Nanobody substitutions against an S1 RNA-binding domain

The surface this nanobody covers is a patch of strands, flanked by short helices, on an S1 RNA-binding domain-containing protein from Mycoplasmatota. All structures and outcomes here come from a model's predictions, not from experiments.

Target sequence: MKNGDIVTGKVKSINKNYFWVDLPNDYQGVVFIQEVSDYYIKNLSEMFVLGDEIKLKVLSVSHRNKKASLSFKAIRPKYLKIPFTYKINETKNGFENLFQHAKKEVEKWRK

Starting nanobody: EVQLVESGGGLVQAGGSLRLSCVASGIDVSTSHLAWYRQPPGNERDWVATIILRSTMYADSVKGRFTVSRDNAKNTLYLQMNSLEPEDTATYYCWDFLDEIWGQGTLVTVSS

Modelled complex:
Amino acid sequence: MKNGDIVTGKVKSINKNYFWVDLPNDYQGVVFIQEVSDYYIKNLSEMFVLGDEIKLKVLSVSHRNKKASLSFKAIRPKYLKIPFTYKINETKNGFENLFQHAKKEVEKWRK
Amino acid sequence: EVQLVESGGGLVQAGGSLRLSCVASGIDVSTSHLAWYRQPPGNERDWVATIILRSTMYADSVKGRFTVSRDNAKNTLYLQMNSLEPEDTATYYCWDFLDEIWGQGTLVTVSS
């Protein structure tokens, strides 16, 4: 597991400003509320349920402690206001209505 | 071995500015999940700011006055503190969230 990977986490606990997931190989991941959405979120517990399996992008990893910082919004254009970074464009392109305007040019960029 | 060493603290008058440094070893600051905390005299450590990749987050009490940044070539995290108030008096700590390592801290005293 390395920065930029897309992994599936199983929601373990939900706090006011972040939630923890279980990851493969006994890793644990954290998702901070700022990495859930660029838009306002009233309660994380209204968006996520314990035991849910969620695809998340790895932002940073400590192999020493088997922990990672993850992003929910980085692969979900619906939750991004202005999602342009080179690394995001390598996996998914991220304007909110990008999927509504899916065109061959977007697929060219993904290659 | 992960180590964090803070510096740049000192005495400053209210309204002044100060820049704190946190030099890291054993980790790459450019991809680390790092934070600044502060501990006012006789109080618990309070969160100040966090940086991971391009994301920065600030406590409400410091928004608009403090800026977290980094210099990847020097493997150093910075906290630029402007418009300092006596309430900003504290020992400031650098924190590596994923490795759970604290620095030793640097004292900032803001006089009126």
């Amino acid at each position: 597991m390395k920065n930029g990977d897309i992994v599936t986490g199983k929601v373990k606990s939900i706090n006011k400003n972040y939630f923890w997931v279980d990851l493969p190989n006994d890793y644990q991941g954290v998702v901070f509320i700022q990495e859930v959405s660029d838009y306002y979120i009233k309660n994380l517990s209204e968006m996520f349920v314990l035991g849910d399996e969620i695809k998340l992008k790895v932002l940073s990893v400590s192999h020493r402690n088997k922990k990672a910082s993850l992003s929910f919004k980085a692969i979900r254009p619906k939750y991004l206001k202005i999602p342009f970074t080179y690394k995001i464009n390598e996996t998914k392109n991220g304007f909110e209505n990008l999927f509504q305007h899916a065109k061959k040019e977007v697929e060219k960029w993904r290659k | 071995e992960v180590q964090l060493v803070e510096s740049g603290g000192g005495l400053v008058q209210a309204g002044g500015s100060l820049r704190l440094s946190c030099v890291a070893s054993g980790i790459d600051v450019s991809t680390s999940h790092l934070a600044w905390y502060r501990q006012p005299p006789g109080n618990e450590r309070d969160w100040v700011a966090t940086i991971i990749l391009r994301s920065t987050m600030y406590a409400d009490s410091v928004k608009g006055r403090f800026t977290v940044s980094r210099d990847n070539a020097k493997n150093t995290l910075y906290l630029q503190m402007n418009s300092l108030e006596p309430e900003d008096t504290a020992t400031y700590y650098c924190w590596d969230f994923l490795d759970e390592i604290w620095g030793q801290g640097t004292l900032v005293t803001v006089s009126s």

Numbering runs sequentially along each chain, without an antibody scheme. The target's strands present aromatic Trp20 and Phe32, the stretch from Leu59 to Ser62, and Lys67 to Ser69. Its helices add Gln34, Glu35, Arg64 and Asn65. Each variant is built from the running best and compared with it.

What happens with S32E and H33Y in CDR1, plus F97S in CDR3?

Prediction: Affinity falls, and the model cannot place the variant reliably. Binder Ser32 only grazed target Ser60, but His33 lay against target Phe32 and hydrogen-bonded to Ser69, while Phe97 covered target Trp20 and Phe32. Disturbing this aromatic cluster may be costly, though no substitution can be singled out.

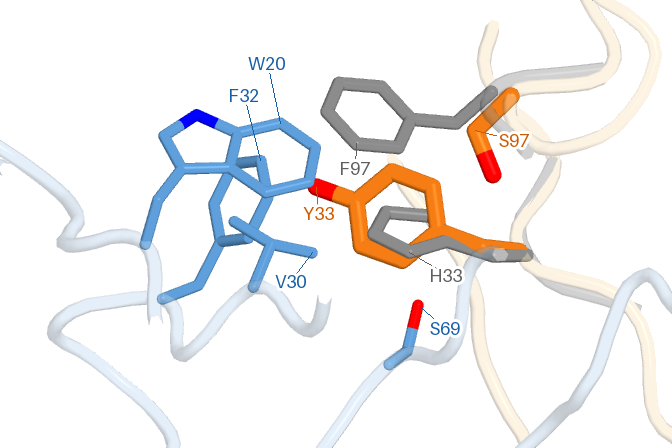
H33Y and F97S overlaid on the earlier pose near Trp20, Phe32 and Ser69, with old side chains gray, new ones orange and target residues blue. Throughout, dashed lines are the polar contacts of just the one model drawn; a bond that most other predictions lack is treated as absent in the text.

How does R54H in CDR2 fare?

Prediction: The variant is more likely to bind, by the model, and becomes the running best. Binder Arg54 had no stable partner, and histidine merely brushes target Thr85, so the contacts leave the gain unexplained.

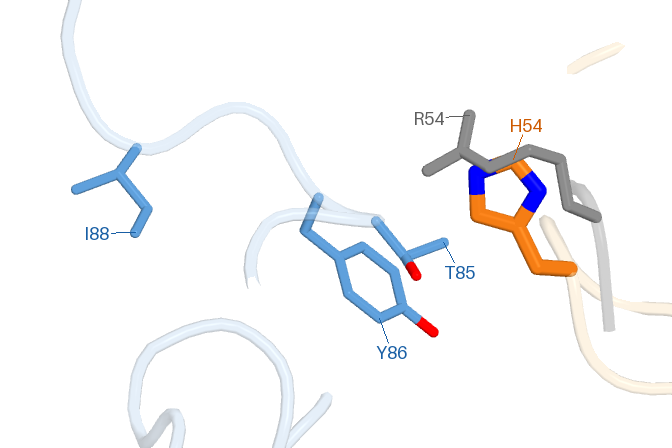
R54H with target Thr85, Tyr86 and Ile88.

What follows from M57Y in CDR2 with D99P in CDR3?

Prediction: Affinity falls sharply, with no dependable pose. Binder Met57 rested against target Phe32 and Gln34, while Asp99 hydrogen-bonded to target Ser62 and, through the backbone, to Asn65. Tyrosine is bulkier than methionine, and proline lacks a backbone NH, so either could be responsible.

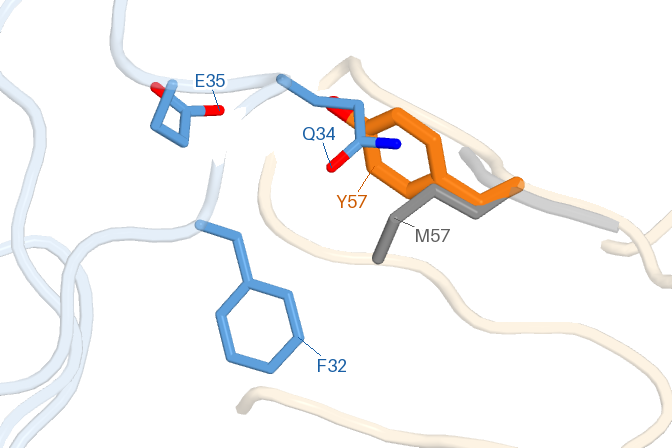
M57Y overlaid on the earlier pose, with target Phe32, Gln34 and Glu35.

What does M57V do?

Prediction: Binding becomes less likely, by the model, and the placement is uncertain. Valine is hydrophobic but short and branched, so it probably cannot match methionine's reach across target Phe32 and Gln34.

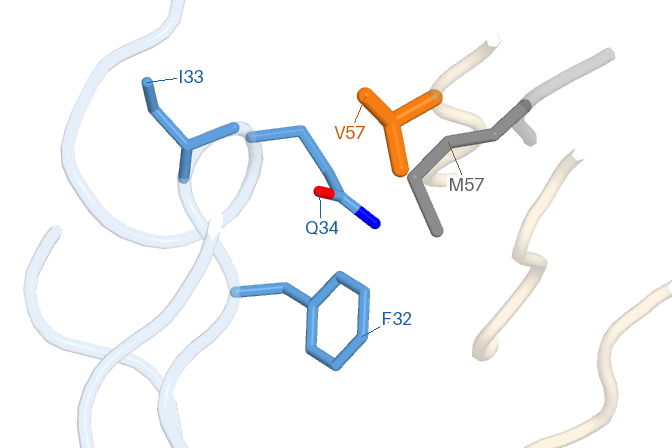
M57V with target Phe32, Ile33 and Gln34.

How does I52Q in CDR2 compare?

Prediction: Affinity falls, and no trustworthy pose emerges. Binder Ile52 sat against target Leu59, and glutamine's polar amide is presumably a poorer partner for that hydrocarbon surface.

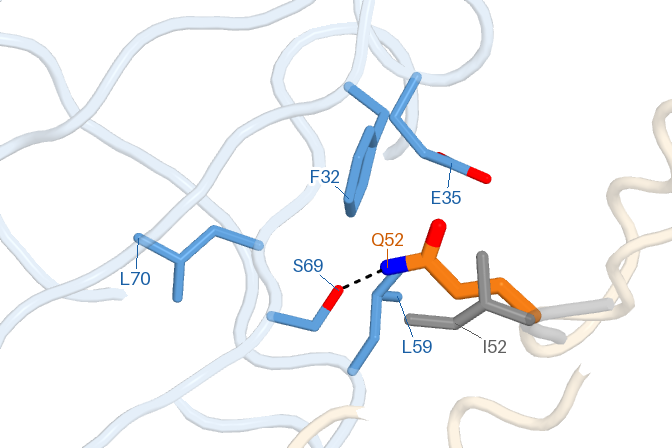
I52Q with target Phe32, Leu59 and Ser69.

What is the effect of L98N in CDR3?

Prediction: The variant is far less likely to bind, and the model cannot settle on a pose. Binder Leu98 nestled among target Ser60, Val61, Lys67 and Ala68, with a backbone hydrogen bond to Asn65. Asparagine branches similarly but probably offers too little nonpolar surface.

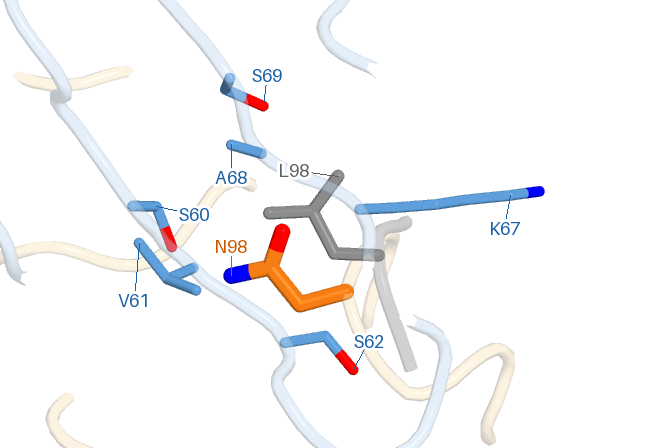
L98N overlaid on the earlier pose, with target Ser60, Val61, Lys67 and Ala68.

What comes of I52T, L53V and H54T, all in CDR2?

Prediction: Affinity falls, leaving the docking in doubt. Binder Ile52 and Leu53 both touched target Leu59, while His54 skimmed Thr85. Shrinking the hydrophobic pair may uncover Leu59, but this variant alone cannot apportion the loss.

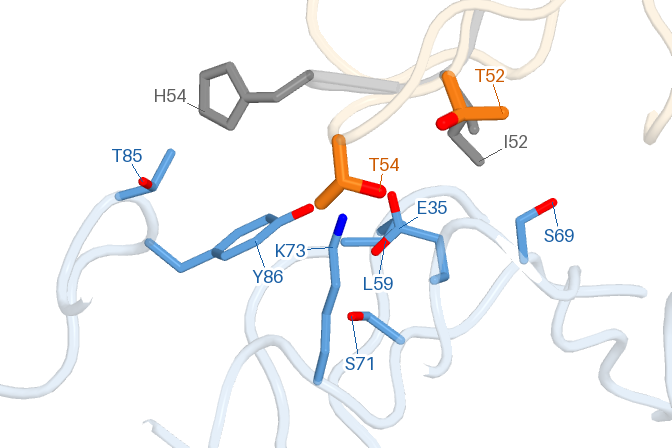
I52T and H54T overlaid on the earlier pose, with target Leu59, Ser69 and Thr85.

How does L98I fare?

Prediction: Affinity drops steeply, without a reliable pose. Isoleucine matches leucine in size and greasiness but branches nearer the backbone. The site between target Val61 and Ala68 therefore seems to select for shape too.

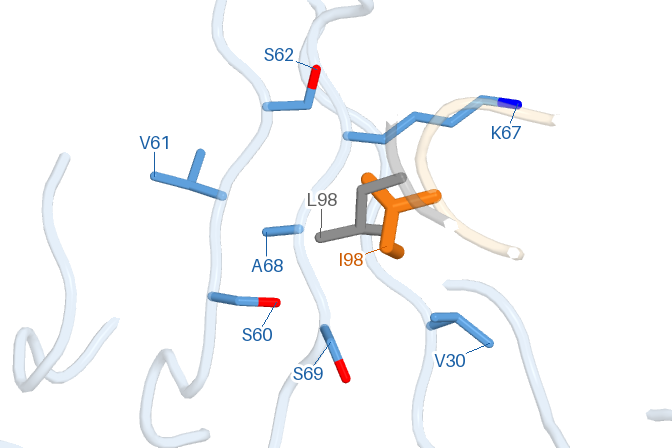
L98I with target Ser60, Val61, Lys67 and Ala68.

What happens when H54G in CDR2 joins F97M and E100S in CDR3?

Prediction: Binding is much less likely, by the model, and the complex is poorly defined. Besides His54's faint touch on target Thr85, the binder gives up the Phe97 ring against target Trp20 and Phe32, and the Glu100 charge that paired with target Lys67. The individual costs are unknown.

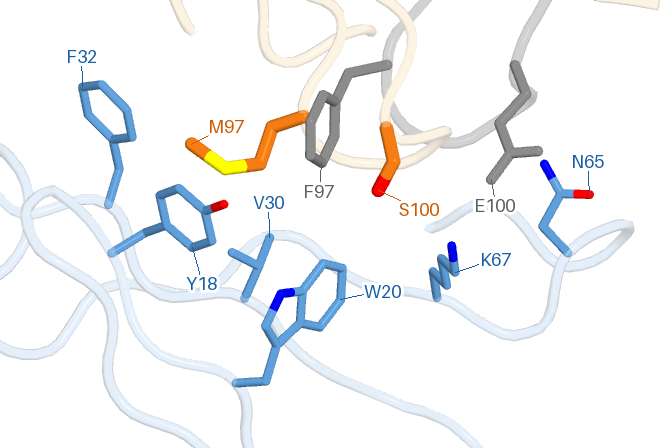
F97M and E100S with target Trp20, Phe32 and Lys67.

What do L53V and H54T do together?

Prediction: Affinity rises, making this the running best. Binder Val53 still meets target Leu59, Thr54 finds no lasting partner, and Ile52 loses its Leu59 contact, none of which explains the gain. The earlier CDR2 triple differs only by I52T, which pins its loss on that substitution.

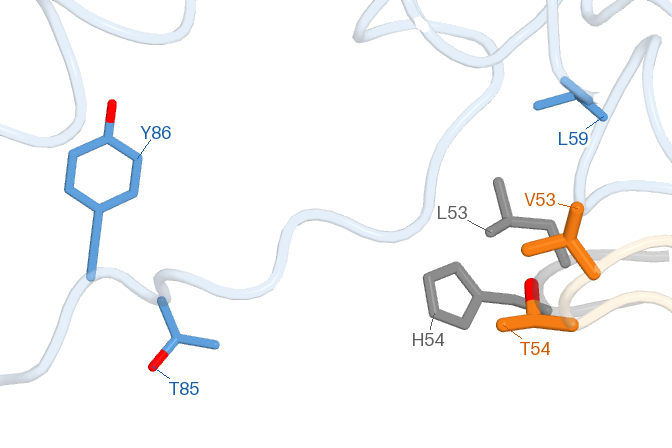
L53V and H54T with target Leu59, Thr85 and Tyr86.

How do L98I, D99P and I101V in CDR3 compare?

Prediction: Affinity falls a long way, and no convincing pose remains. L98I was damaging alone and may suffice here. Proline could also disrupt binder Asp99's bonds to target Ser62 and Asn65, whereas Ile101 scarcely reached target Arg64.

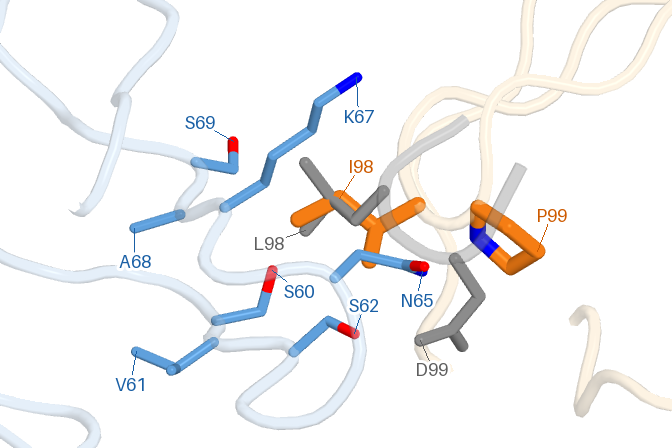
L98I and D99P with target Val61, Ser62, Asn65 and Lys67.

What is the effect of D99E?

Prediction: Affinity is essentially unchanged, so the running best keeps Asp99. The longer glutamate retains the bonds to target Ser62 and Asn65, lies against Ser62, and adds a salt bridge and backbone hydrogen bond with Arg64. Its extra flexibility may offset these additions.

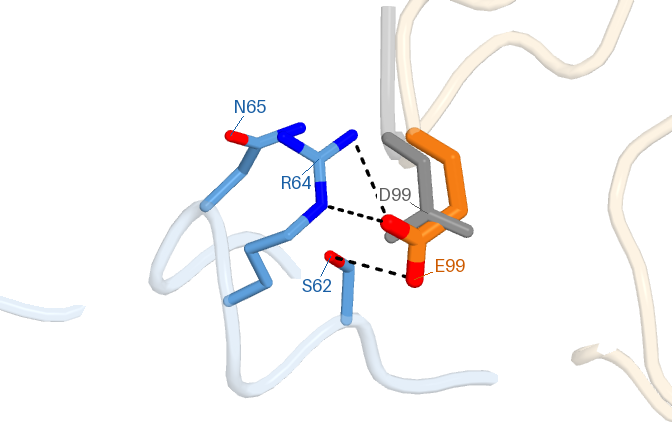
D99E with target Ser62, Arg64 and Asn65.

What follows from S32Y, T56Y and L98F, one in each CDR?

Prediction: The variant is more likely to bind, by the model, and takes over as the running best. Binder Tyr32 leans on and hydrogen-bonds to target Ser62, where serine only grazed Ser60. Phe98 keeps leucine's contacts and also reaches Ser62, while Tyr56 loses threonine's slight touch on target Gln34.

The pose shifts, bringing binder Ile52 against target Leu59 and Ser69 and binder Met57 against Glu35, while Asp99 loses its bonds to Ser62 and Asn65. The rings at 32 and 98 plausibly help, but neither is isolated.

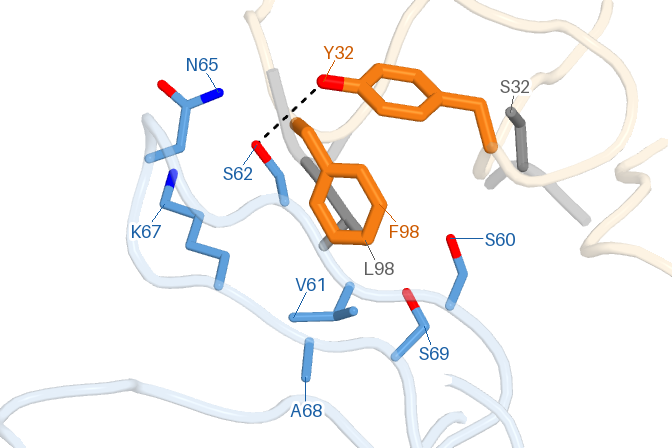
L98F and S32Y with target Ser60, Val61, Ser62 and Lys67.

What does F98Y do?

Prediction: Affinity rises, and the substitution is carried forward. The ring keeps its neighbors, and although the backbone bond to target Asn65 goes, Tyr98 now hydrogen-bonds to target Ser60 and Ser69, including their backbones. Its hydroxyl probably satisfies polar groups that phenylalanine could not.

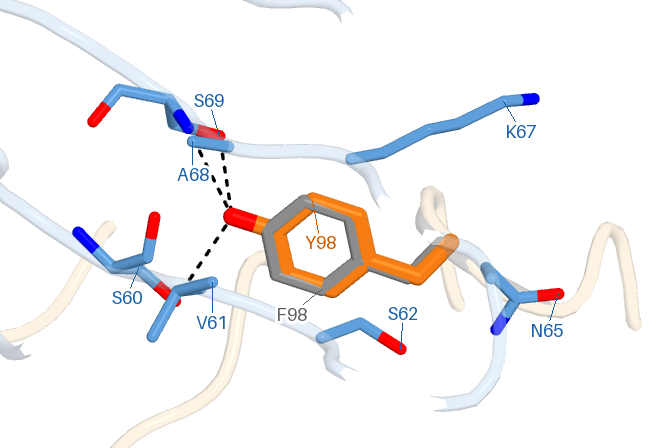
F98Y with target Ser60, Val61, Ala68 and Ser69.

How does M57G fare?

Prediction: Affinity falls substantially. Binder Met57 spanned target Phe32, Gln34 and Glu35, whereas glycine hardly touches even Gln34. Binder Ser55 now rests against Glu35, but Tyr32 loses its hold on target Ser62, suggesting that Met57 steadies the wider interface.

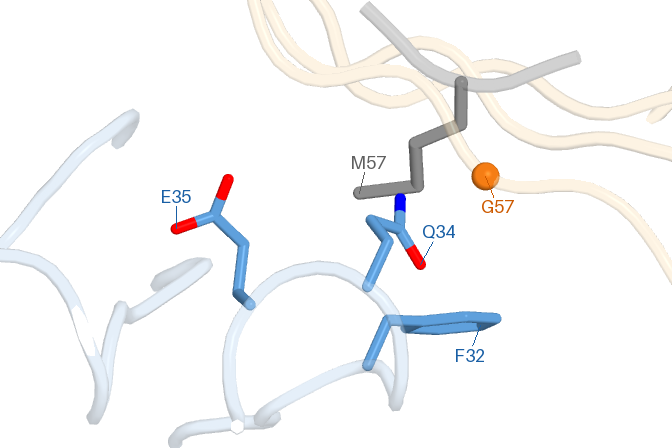
M57G with target Phe32, Gln34 and Glu35.

What comes of G26Y, S55Y and Y98T, across the three CDRs?

Prediction: The variant is far less likely to bind, by the model, and its position is unresolved. Binder Gly26 only skirted target Arg64, but Ser55 hydrogen-bonded to target Glu35, and Tyr98 bridged Ser60 and Ser69. Short, branched threonine fits the pattern of poor residues at 98, though the added tyrosines may contribute.

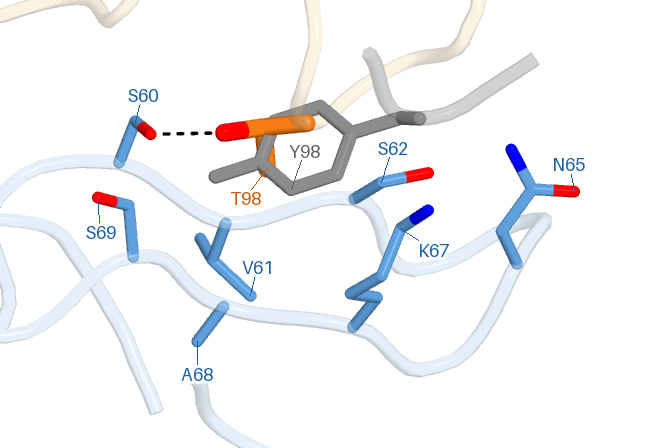
Y98T with target Ser60, Val61, Ala68 and Ser69.

The best design overall is the F98Y variant, which differs from the start by S32Y, L53V, H54T, T56Y and L98Y. Its predicted affinity is far higher, and its interface is modelled with confidence.

Final nanobody: EVQLVESGGGLVQAGGSLRLSCVASGIDVSTYHLAWYRQPPGNERDWVATIIVTSYMYADSVKGRFTVSRDNAKNTLYLQMNSLEPEDTATYYCWDFYDEIWGQGTLVTVSS

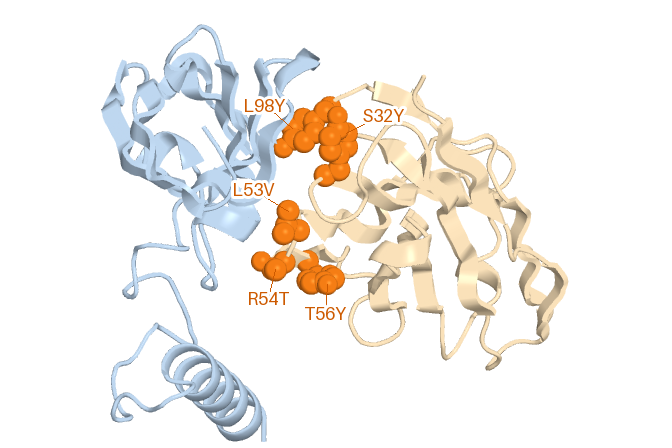
The whole final complex, with the target pale blue, the binder pale orange and the side chains that differ from the start as orange spheres.

The predictions favor a binder anchored by Tyr98, its ring among target Val61, Lys67 and Ala68 and its hydroxyl serving Ser60 and Ser69. They also favor long, flexible Met57 across target Phe32, Gln34 and Glu35, and hydrophobic Ile52 against Leu59. Avoid asparagine or branching near the backbone at 98, short side chains at 57, and polar ones at 52.

Other features have support only from contacts and combined substitutions. Binder His33 and Phe97 supply rings against the target's aromatic patch, Tyr32 hydrogen-bonds to target Ser62 and Arg64, and Ser55 to Glu35. Acidic side chains suit the basic edge, where binder Asp99 pairs with target Arg64 and Glu100 with Lys67. At 99, the model accepts either acid, while proline appears only in variants with much lower predicted affinity.